# Side-chain changes in a minibinder against protein-L-isoaspartate O-methyltransferase

The target is a bacterial protein-L-isoaspartate O-methyltransferase.

Target sequence: MGTKNQAMLFRDREDAARQLAAKLGKLKDQHPLVLAIPRGGVPMGRSIADAINGEFDIVLVRKLRAPGHPEFAVGAVDEHGTMQVADYAAAVGADDDYLLREKETQMSVIRERRKIYTPHRSSINPAGRTIVVVDDGLATGATMMAALNMLRQSNPPRLICAIPVAAPDSLRKVEALVDEVICLSTPENFQAVGQFYQNFSQVEDEEVIAALEHI

Starting minibinder: HKTRKERTLEAMSARIYQFDGEIFDLDQEIAKLPAGSPERKRVEARRASVVARFVKLFKAYRKKKQ

Structure prediction before any mutation:
């Protein structure tokens, strides 16, 4: 504890959520919408939403995979069918026909996941809301940046990213996409999100379903 | 145990992600500059050059991976 190399900063996701919520108290009277990146962000988002008197949902985005390099994204799609596509997509083989097929593939996955997680209610409409997007950590930030880019297109009154721990380069990129970032730590030696938690168990679908039973 | 081909593909992929980061940074810089200004045109030209190199590398990666 007092060394430069602190690998554990939080007891668990609930501990991290409590510390984030303490920095978000100004939002209590704005009826914020807290959106978690599933699955790891969900327990934290539930806890934060409860603490700041907000509503809670997940954000479902998927990358539009580059042809021949599926690890690389030429864009992203959200559950409403909104796409963001890199201007170079066609040059790397992702022409309009390819993108339409890839969109349909990814939308099918999004719809299946939404049905699993909220079988008895609709997703909450983010339009006009003060939005807080949450994950348990920001390694590369690819999913977070996709989600923020999609949400920014709807021009919310305020878009906030709340992350307990982030790699410095990834934090810099997220800062460019939002009105405010709440981040508790930016350690230089970032290998994996779990290294900063004493307890970092896998979040299961049942836990996500339970967290989403009420708004 | 990685082969030479696998190491080369990993290096190419790392550079692809590096170019992507450069494009992101240039896009943020462009967004802060007035439309039509000489400064914005200069940054847009730099971005075009980076995009061209990125596309060339991406095509080489796909060909080598086949």
């Amino acid at each position: 504890m007092g060394t430069k190399n602190q690998a554990m900063l939080f007891r668990d996701r609930e501990d991290a959520a409590r510390q984030l919520a303490a920095k978000l108290g100004k939002l209590k009277d704005q009826h914020p919408l807290v959106l978690a990146i599933p699955r790891g962000g969900v327990p934290m988002g539930r806890s934060i939403a409860d603490a700041i008197n907000g509503e809670f949902d997940i954000v479902l985005v998927r990358k539009l995979r580059a042809p021949g390099h599926p690890e690389f994204a030429v864009g992203a799609v959200d559950e409403h069918g909104t796409m963001q596509v890199a201007d170079y997509a066609a040059a790397v083989g992702a022409d309009d026909d390819y993108l339409l097929r890839e969109k349909e593939t990814q939308m099918s996955v999004i719809r299946e996941r939404r049905k699993i997680y909220t079988p008895h209610r609709s997703s909450i409409n983010p339009a006009g809301r003060t939005i807080v997007v949450v994950d348990d950590g920001l390694a590369t930030g690819a999913t977070m940046m996709a989600a923020l880019n999609m949400l920014r297109q709807s021009n919310p009154p305020r878009l906030i990213c709340a992350i307990p721990v982030a790699a410095p380069d990834s934090l810099r990129k997220v800062e460019a996409l939002v009105d405010e970032v709440i981040c508790l730590s930016t350690p230089e030696n970032f290998q994996a999100v779990g290294q900063f938690y004493q307890n970092f168990s896998q979040v299961e679908d049942e836990e996500v379903i339970a967290a989403l039973e009420h708004i | 145990h990685k082969t030479r081909k696998e190491r080369t593909l990993e290096a190419m992929s790392a550079r692809i992600y590096q170019f992507d980061g450069e494009i992101f940074d240039l896009d943020q810089e462009i967004a802060k500059l007035p439309a039509g200004s000489p400064e914005r045109k200069r940054v847009e030209a730099r971005r075009a050059s980076v995009v061209a190199r990125f596309v060339k590398l991406f095509k080489a990666y796909r060909k080598k991976k086949q």

Every effect reported here rests on how a structure prediction rates the interface, so structures and outcomes alike are computed, not measured.

## Around target Lys173, Gly68 and Val92

Trial 1 changes threonine 8 to leucine and glycine 21 to aspartate, both in the binder's first helix. Predicted binding stays about the same. Position 8 has no steady contact with the target as either residue. Gly21 only grazes target Lys173, whereas Asp21 forms a salt bridge with it but also sits near the negative charge of target Asp169. The attraction and the repulsion may roughly cancel. The starting design remains the template, the best design so far and the one on which the next trial is built.

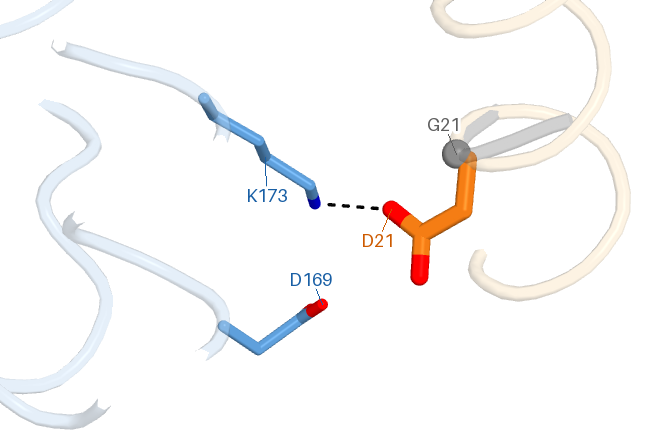
Glycine 21 to aspartate beside target Asp169 and Lys173, with the old residue in gray, the new one in orange and the target's residues in blue. In every panel, a dashed line is a polar contact in that particular model; some don't hold up in repeat predictions, and the text doesn't count them.

Trial 2 changes lysine 65 to alanine, at the end of the binder's second helix, and is predicted to leave binding essentially unchanged. The lysine brushes target Gly68, and the alanine makes no lasting contact. Elsewhere, binder Phe24 stops packing against target Ala176, with no evident cost. The long lysine side chain seems to contribute little, and the change is not carried forward.

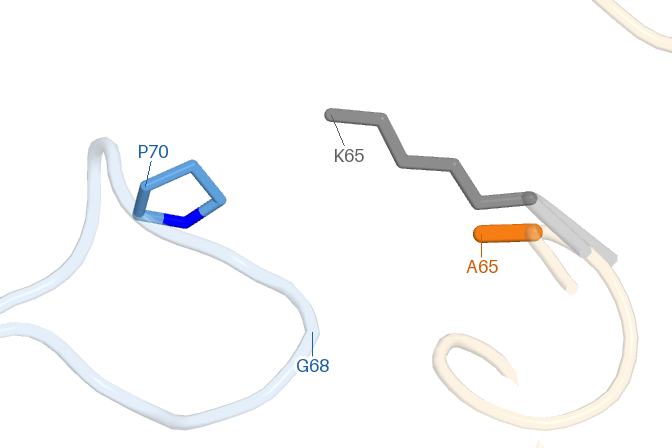
Lysine 65 to alanine, shown with target Gly68 and Pro70.

Trial 3 changes lysine 59 to leucine, also in the second helix. This is predicted to strengthen binding. Lys59 makes only glancing contact with target Ala91, while Leu59 packs against target Val92, and binder Val55, one helical turn away, now reaches Val92 too. Alanine and valine side chains offer a charged group nothing to pair with, so a branched hydrocarbon probably suits this small nonpolar patch better. Leu59 joins the template.

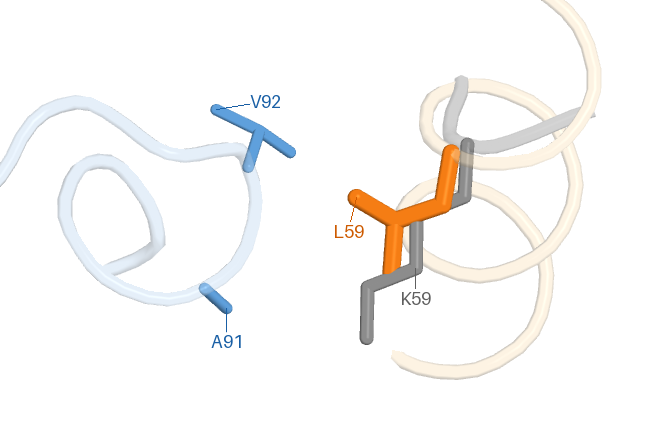
Lysine 59 to leucine, next to target Ala91 and Val92.

## The target's His69–Phe72 loop and the flanking helices

Trial 4 pairs glycine 21 to tyrosine in the first helix with tyrosine 61 to glutamine in the second. Together they are predicted to weaken binding greatly. Tyr21 lies against target Asp169 and Arg172 and hydrogen bonds to the arginine, but Gln61 hardly reaches target His69, against which Tyr61 packs in the template. Binder Ser13 also loses its hydrogen bond to His69, and binder Tyr17 loses both its packing there and its hydrogen bond to the backbone of target Glu71.

New contacts appear from binder Phe19 to target Phe72 and Tyr88, and from binder Val51 to Tyr88. The pattern suggests that the binder shifts and loosens its hold on His69, though either change could be responsible. Neither is kept.

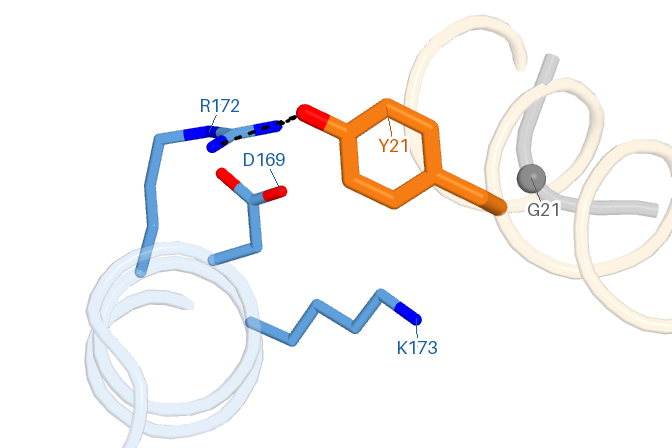
Glycine 21 to tyrosine, among target Asp169, Arg172 and Lys173.

In trial 5, isoleucine 16 to histidine, in the first helix, is predicted to weaken binding sharply. Both side chains pack against target Phe72, so the difference shows in their surroundings. Binder Ser13 and Tyr17 again lose their contacts with target His69, and Tyr17 loses its hydrogen bond to the Glu71 backbone. Tyr17 now meets target Thr140, and binder Phe19 meets target Tyr88. A flat, polar ring in place of a branched aliphatic group may seat the helix differently on the loop. The template keeps Ile16.

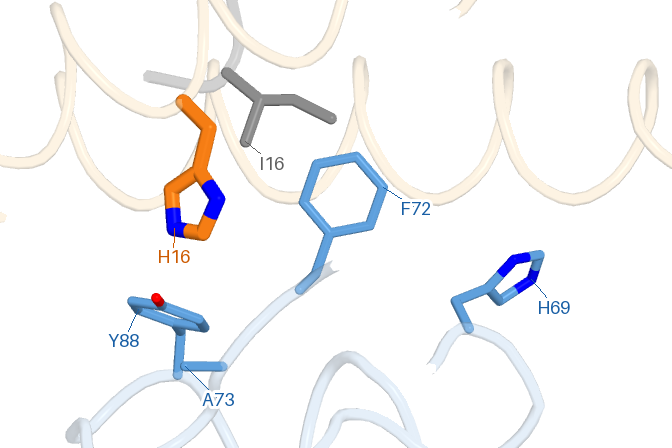
Isoleucine 16 to histidine, with target His69, Phe72, Ala73 and Tyr88.

Trial 6 makes two changes in the second helix, leucine 59 to glutamine and lysine 64 to leucine. The pair is predicted to weaken binding. Gln59 hydrogen bonds to the backbone of target Ala91, but the packing of binder positions 59 and 55 against target Val92 disappears. Position 64 has no steady target contact before or after. That makes position 59 the likelier cause, although the trial does not separate the two, and it suggests that a hydrogen bond is a poor exchange for covering this nonpolar patch. Both changes are dropped.

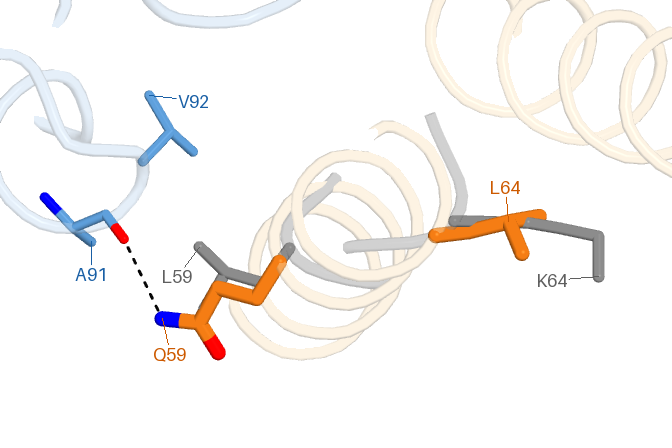
Leucine 59 to glutamine and lysine 64 to leucine, with target Ala91 and Val92.

Trial 7 combines aspartate 25 to arginine in the first helix with leucine 59 to phenylalanine in the second, and is predicted to weaken binding by a wide margin. Asp25 forms a salt bridge with target Arg172, whereas Arg25 finds no stable partner, perhaps because the two positive charges repel. Phe59 rests on target Ala91 and Val92, yet binder Val55 comes off Val92, binder Phe58 off target Phe72, and binder Tyr17 off target His69. Added packing of binder Ile23 against target Tyr88 and of binder Arg62 against target Gly68 does not compensate. The larger ring may displace its neighbours, but its effect cannot be told apart from that of the charge reversal. The template stands.

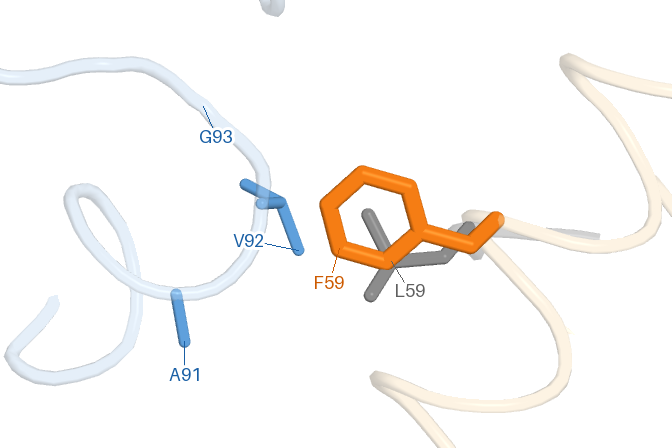
Leucine 59 to phenylalanine, beside target Ala91, Val92 and Gly93.

Trial 8 changes tyrosine 17 to phenylalanine in the first helix and phenylalanine 58 to leucine in the second. The combination is predicted to weaken binding. Phe17 keeps its contact with target Phe72, but here it loses target His69, and without a hydroxyl it lacks the hydrogen bond to the Glu71 backbone. Leu58 still touches target His69, Phe72 and Val92 but falls short of Ala66. Binder Arg62 loses its hydrogen bond to the backbone of target Pro67 and gains packing against Gly68. Both changes affect the same target loop, so this trial alone cannot divide the loss between them. The template is unchanged.

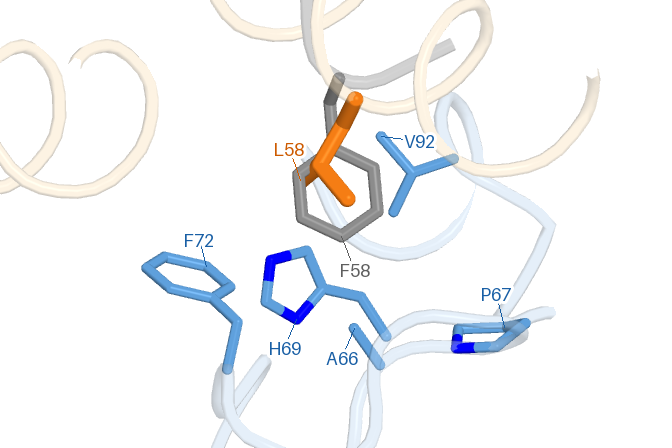
Phenylalanine 58 to leucine, surrounded by target Ala66, Pro67, His69, Phe72 and Val92.

## Facing target Asp169, Tyr88 and Phe72

Trial 9 changes glycine 21 to tryptophan on its own, which is predicted to weaken binding. Where the glycine scarcely reaches target Lys173, the indole packs against target Asp169, Arg172 and Lys173. These added contacts do not explain the loss. One possibility is that a bulky ring shields charged groups from water without giving them an opposite charge. That would fit the poor result of the tyrosine variant in trial 4 and the neutral result of the aspartate variant in trial 1, though each of those carries a second change. Gly21 stays.

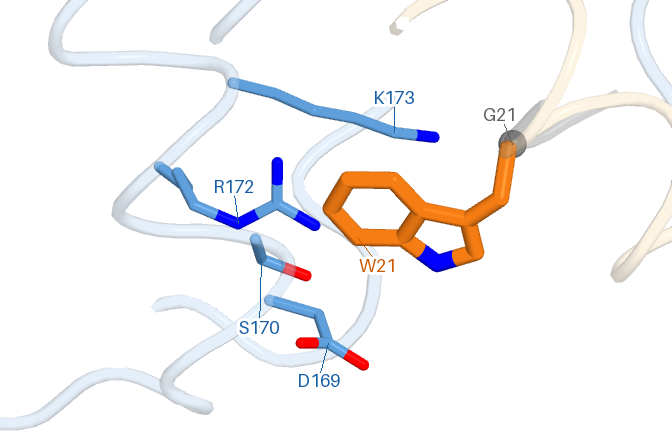
Glycine 21 to tryptophan, with target Asp169, Ser170, Arg172 and Lys173.

In trial 10, the change is isoleucine 23 to leucine, in the first helix. It is predicted to weaken binding. Ile23 only skims target Tyr88 in the template, while Leu23 packs against it, so the contacts offer no reason for the decline. As in the previous trial, more contact at one position need not give a better predicted interface. The template retains Ile23.

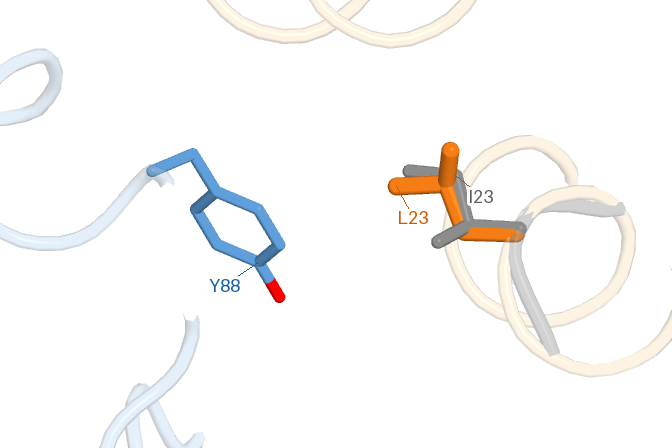
Isoleucine 23 to leucine, next to target Tyr88.

Trial 11 changes isoleucine 16 to glutamate and is predicted to weaken binding severely. The binder can no longer be placed on the target with confidence, so there are no new contacts to interpret. In the template, Ile16 lies against target Phe72, and a carboxylate there would probably give up water with no positive partner in return. Together with the histidine result, this points to a need for a nonpolar side chain at position 16. The change is discarded.

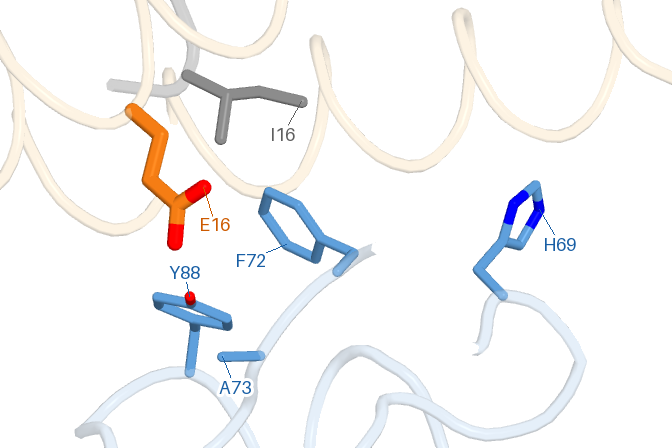
Isoleucine 16 to glutamate, shown with target His69, Phe72, Ala73 and Tyr88.

Trial 12 changes phenylalanine 54 to tyrosine in the second helix. The added hydroxyl is predicted to weaken binding greatly, and no reliable arrangement of the complex emerges. Phe54 packs against the rings of target Phe72 and Tyr88. This aromatic cluster may have no room for another oxygen, or no hydrogen-bond partner for it, which would explain why a seemingly conservative change costs so much. Phe54 remains in the template.

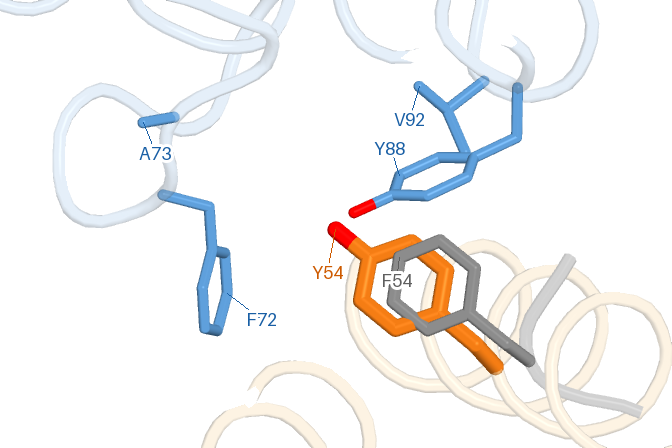
Phenylalanine 54 to tyrosine, among target Phe72, Ala73, Tyr88 and Val92.

Trial 13 changes phenylalanine 54 to aspartate and arginine 62 to proline, both in the second helix. The pair is predicted to weaken binding drastically, and the binder's placement is again uncertain. Aspartate puts a charge where a ring otherwise meets target Phe72 and Tyr88. Proline removes a side chain that packs against target Pro67 and hydrogen bonds to the backbones of target Pro67 and Val92. Lacking an amide hydrogen, it may also distort the helix. Either change might be enough, and neither is adopted.

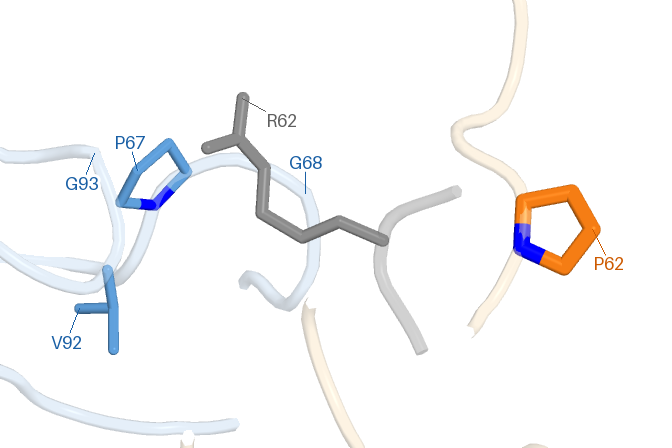
Arginine 62 to proline, with the variant laid onto the earlier design's pose beside target Pro67, Gly68, Val92 and Gly93.

In trial 14, phenylalanine 58 to leucine is made alone. It is predicted to weaken binding greatly. As in trial 8, Leu58 keeps target His69, Phe72 and Val92 but loses Ala66, and binder Arg62 gains contact with target Gly68. Binder Tyr17 also stops packing against His69. The full ring seems to be needed to span the space between the target loop and Val92. The loss is larger than in trial 8, on the same template, which hints that Phe17 softens the damage there. The template keeps Phe58.

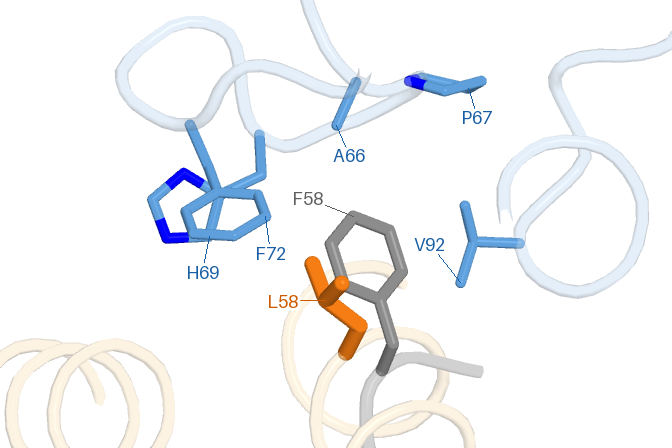
Phenylalanine 58 to leucine, with target Ala66, Pro67, His69, Phe72 and Val92.

## Beside target Arg172 and Glu71

Trial 15 changes aspartate 25 to phenylalanine in the first helix, and is predicted to strengthen binding. The salt bridge to target Arg172 gives way to packing against both Arg172 and Lys173. These residues have long hydrocarbon stems beneath their charged tips, and an aromatic ring can lie along them, whereas an exposed salt bridge competes with water and may be worth little. The benefit appears to depend on position, since tryptophan at 21 touches the same residues, along with Asp169, and fares worse. Phe25 joins Leu59 in the template.

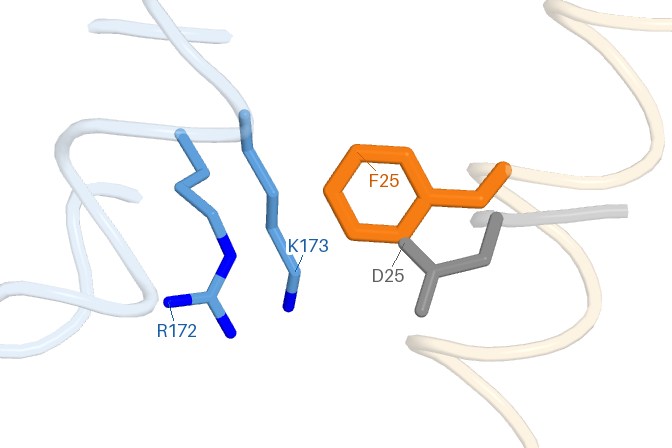
Aspartate 25 to phenylalanine, beside target Arg172 and Lys173.

Trial 16 combines tyrosine 17 to phenylalanine with lysine 65 to alanine. Together they are predicted to strengthen binding. Phe17 gives up the hydrogen bond to the backbone of target Glu71 but, with binder Phe58 present, packs against both target His69 and Phe72. Ala65 loses the lysine's faint contact with target Gly68. Because the alanine alone is neutral in trial 2, Phe17 is the likelier source of the gain, though that comparison involves an earlier template. No new contact accounts for the improvement; the site may simply suit a less polar ring. Both changes are kept.

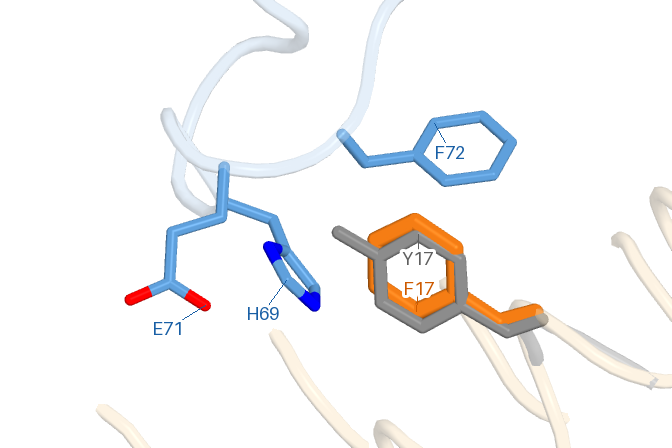
Tyrosine 17 to phenylalanine, with target His69, Glu71 and Phe72.

## The whole interface

The best design comes from trial 16 and differs from the start by Phe17, Phe25, Leu59 and Ala65. Together these changes are predicted to strengthen binding greatly, and the interface is modelled with confidence.

Final minibinder: HKTRKERTLEAMSARIFQFDGEIFFLDQEIAKLPAGSPERKRVEARRASVVARFVKLFLAYRKKAQ

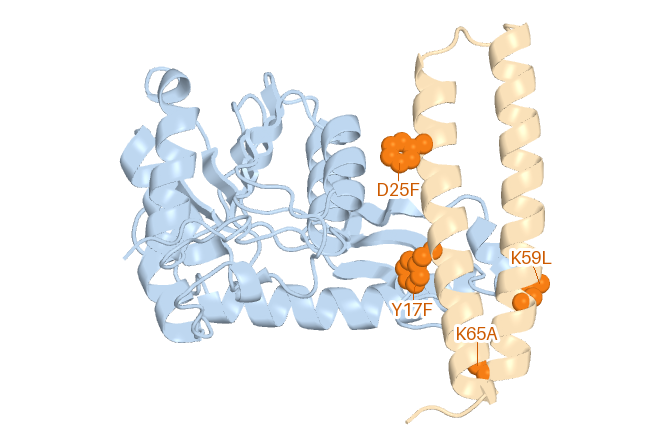
The whole final complex, with the target in pale blue, the binder in pale orange and the side chains that differ from the start as orange spheres.

The predictions favor a closely fitted nonpolar face around target His69, Phe72, Tyr88 and Val92. On the binder, that means isoleucine at 16, phenylalanine at 54 and 58, leucine at 59 and probably phenylalanine at 17. At the target helix bearing Arg172 and Lys173, they favor phenylalanine over aspartate at binder position 25, next to Phe24, which in the final complex packs against target Met145, Lys173, Ala176 and Leu177.

Polar contacts accompany this packing: binder Ser13 with target His69, binder Asp20 with target Tyr88, binder Arg47 with target Asp87, and binder Arg62 with the target backbone at Pro67 and Val92. These appear in both the starting and final designs, as does binder Tyr61 against His69, but none of these positions is changed in isolation.

The predictions disfavor histidine or glutamate at binder position 16, a hydroxyl on the ring at 54, leucine at 58 or 23, and a bulky ring at 21. Glutamine or phenylalanine at 59, arginine at 25, aspartate at 54, glutamine at 61 and proline at 62 are suspect on the evidence of paired changes only. Overall, they favor preserving the fit on the His69–Phe72 loop and extending nonpolar packing at selected sites around it, since extra contacts alone do not reliably improve predicted binding.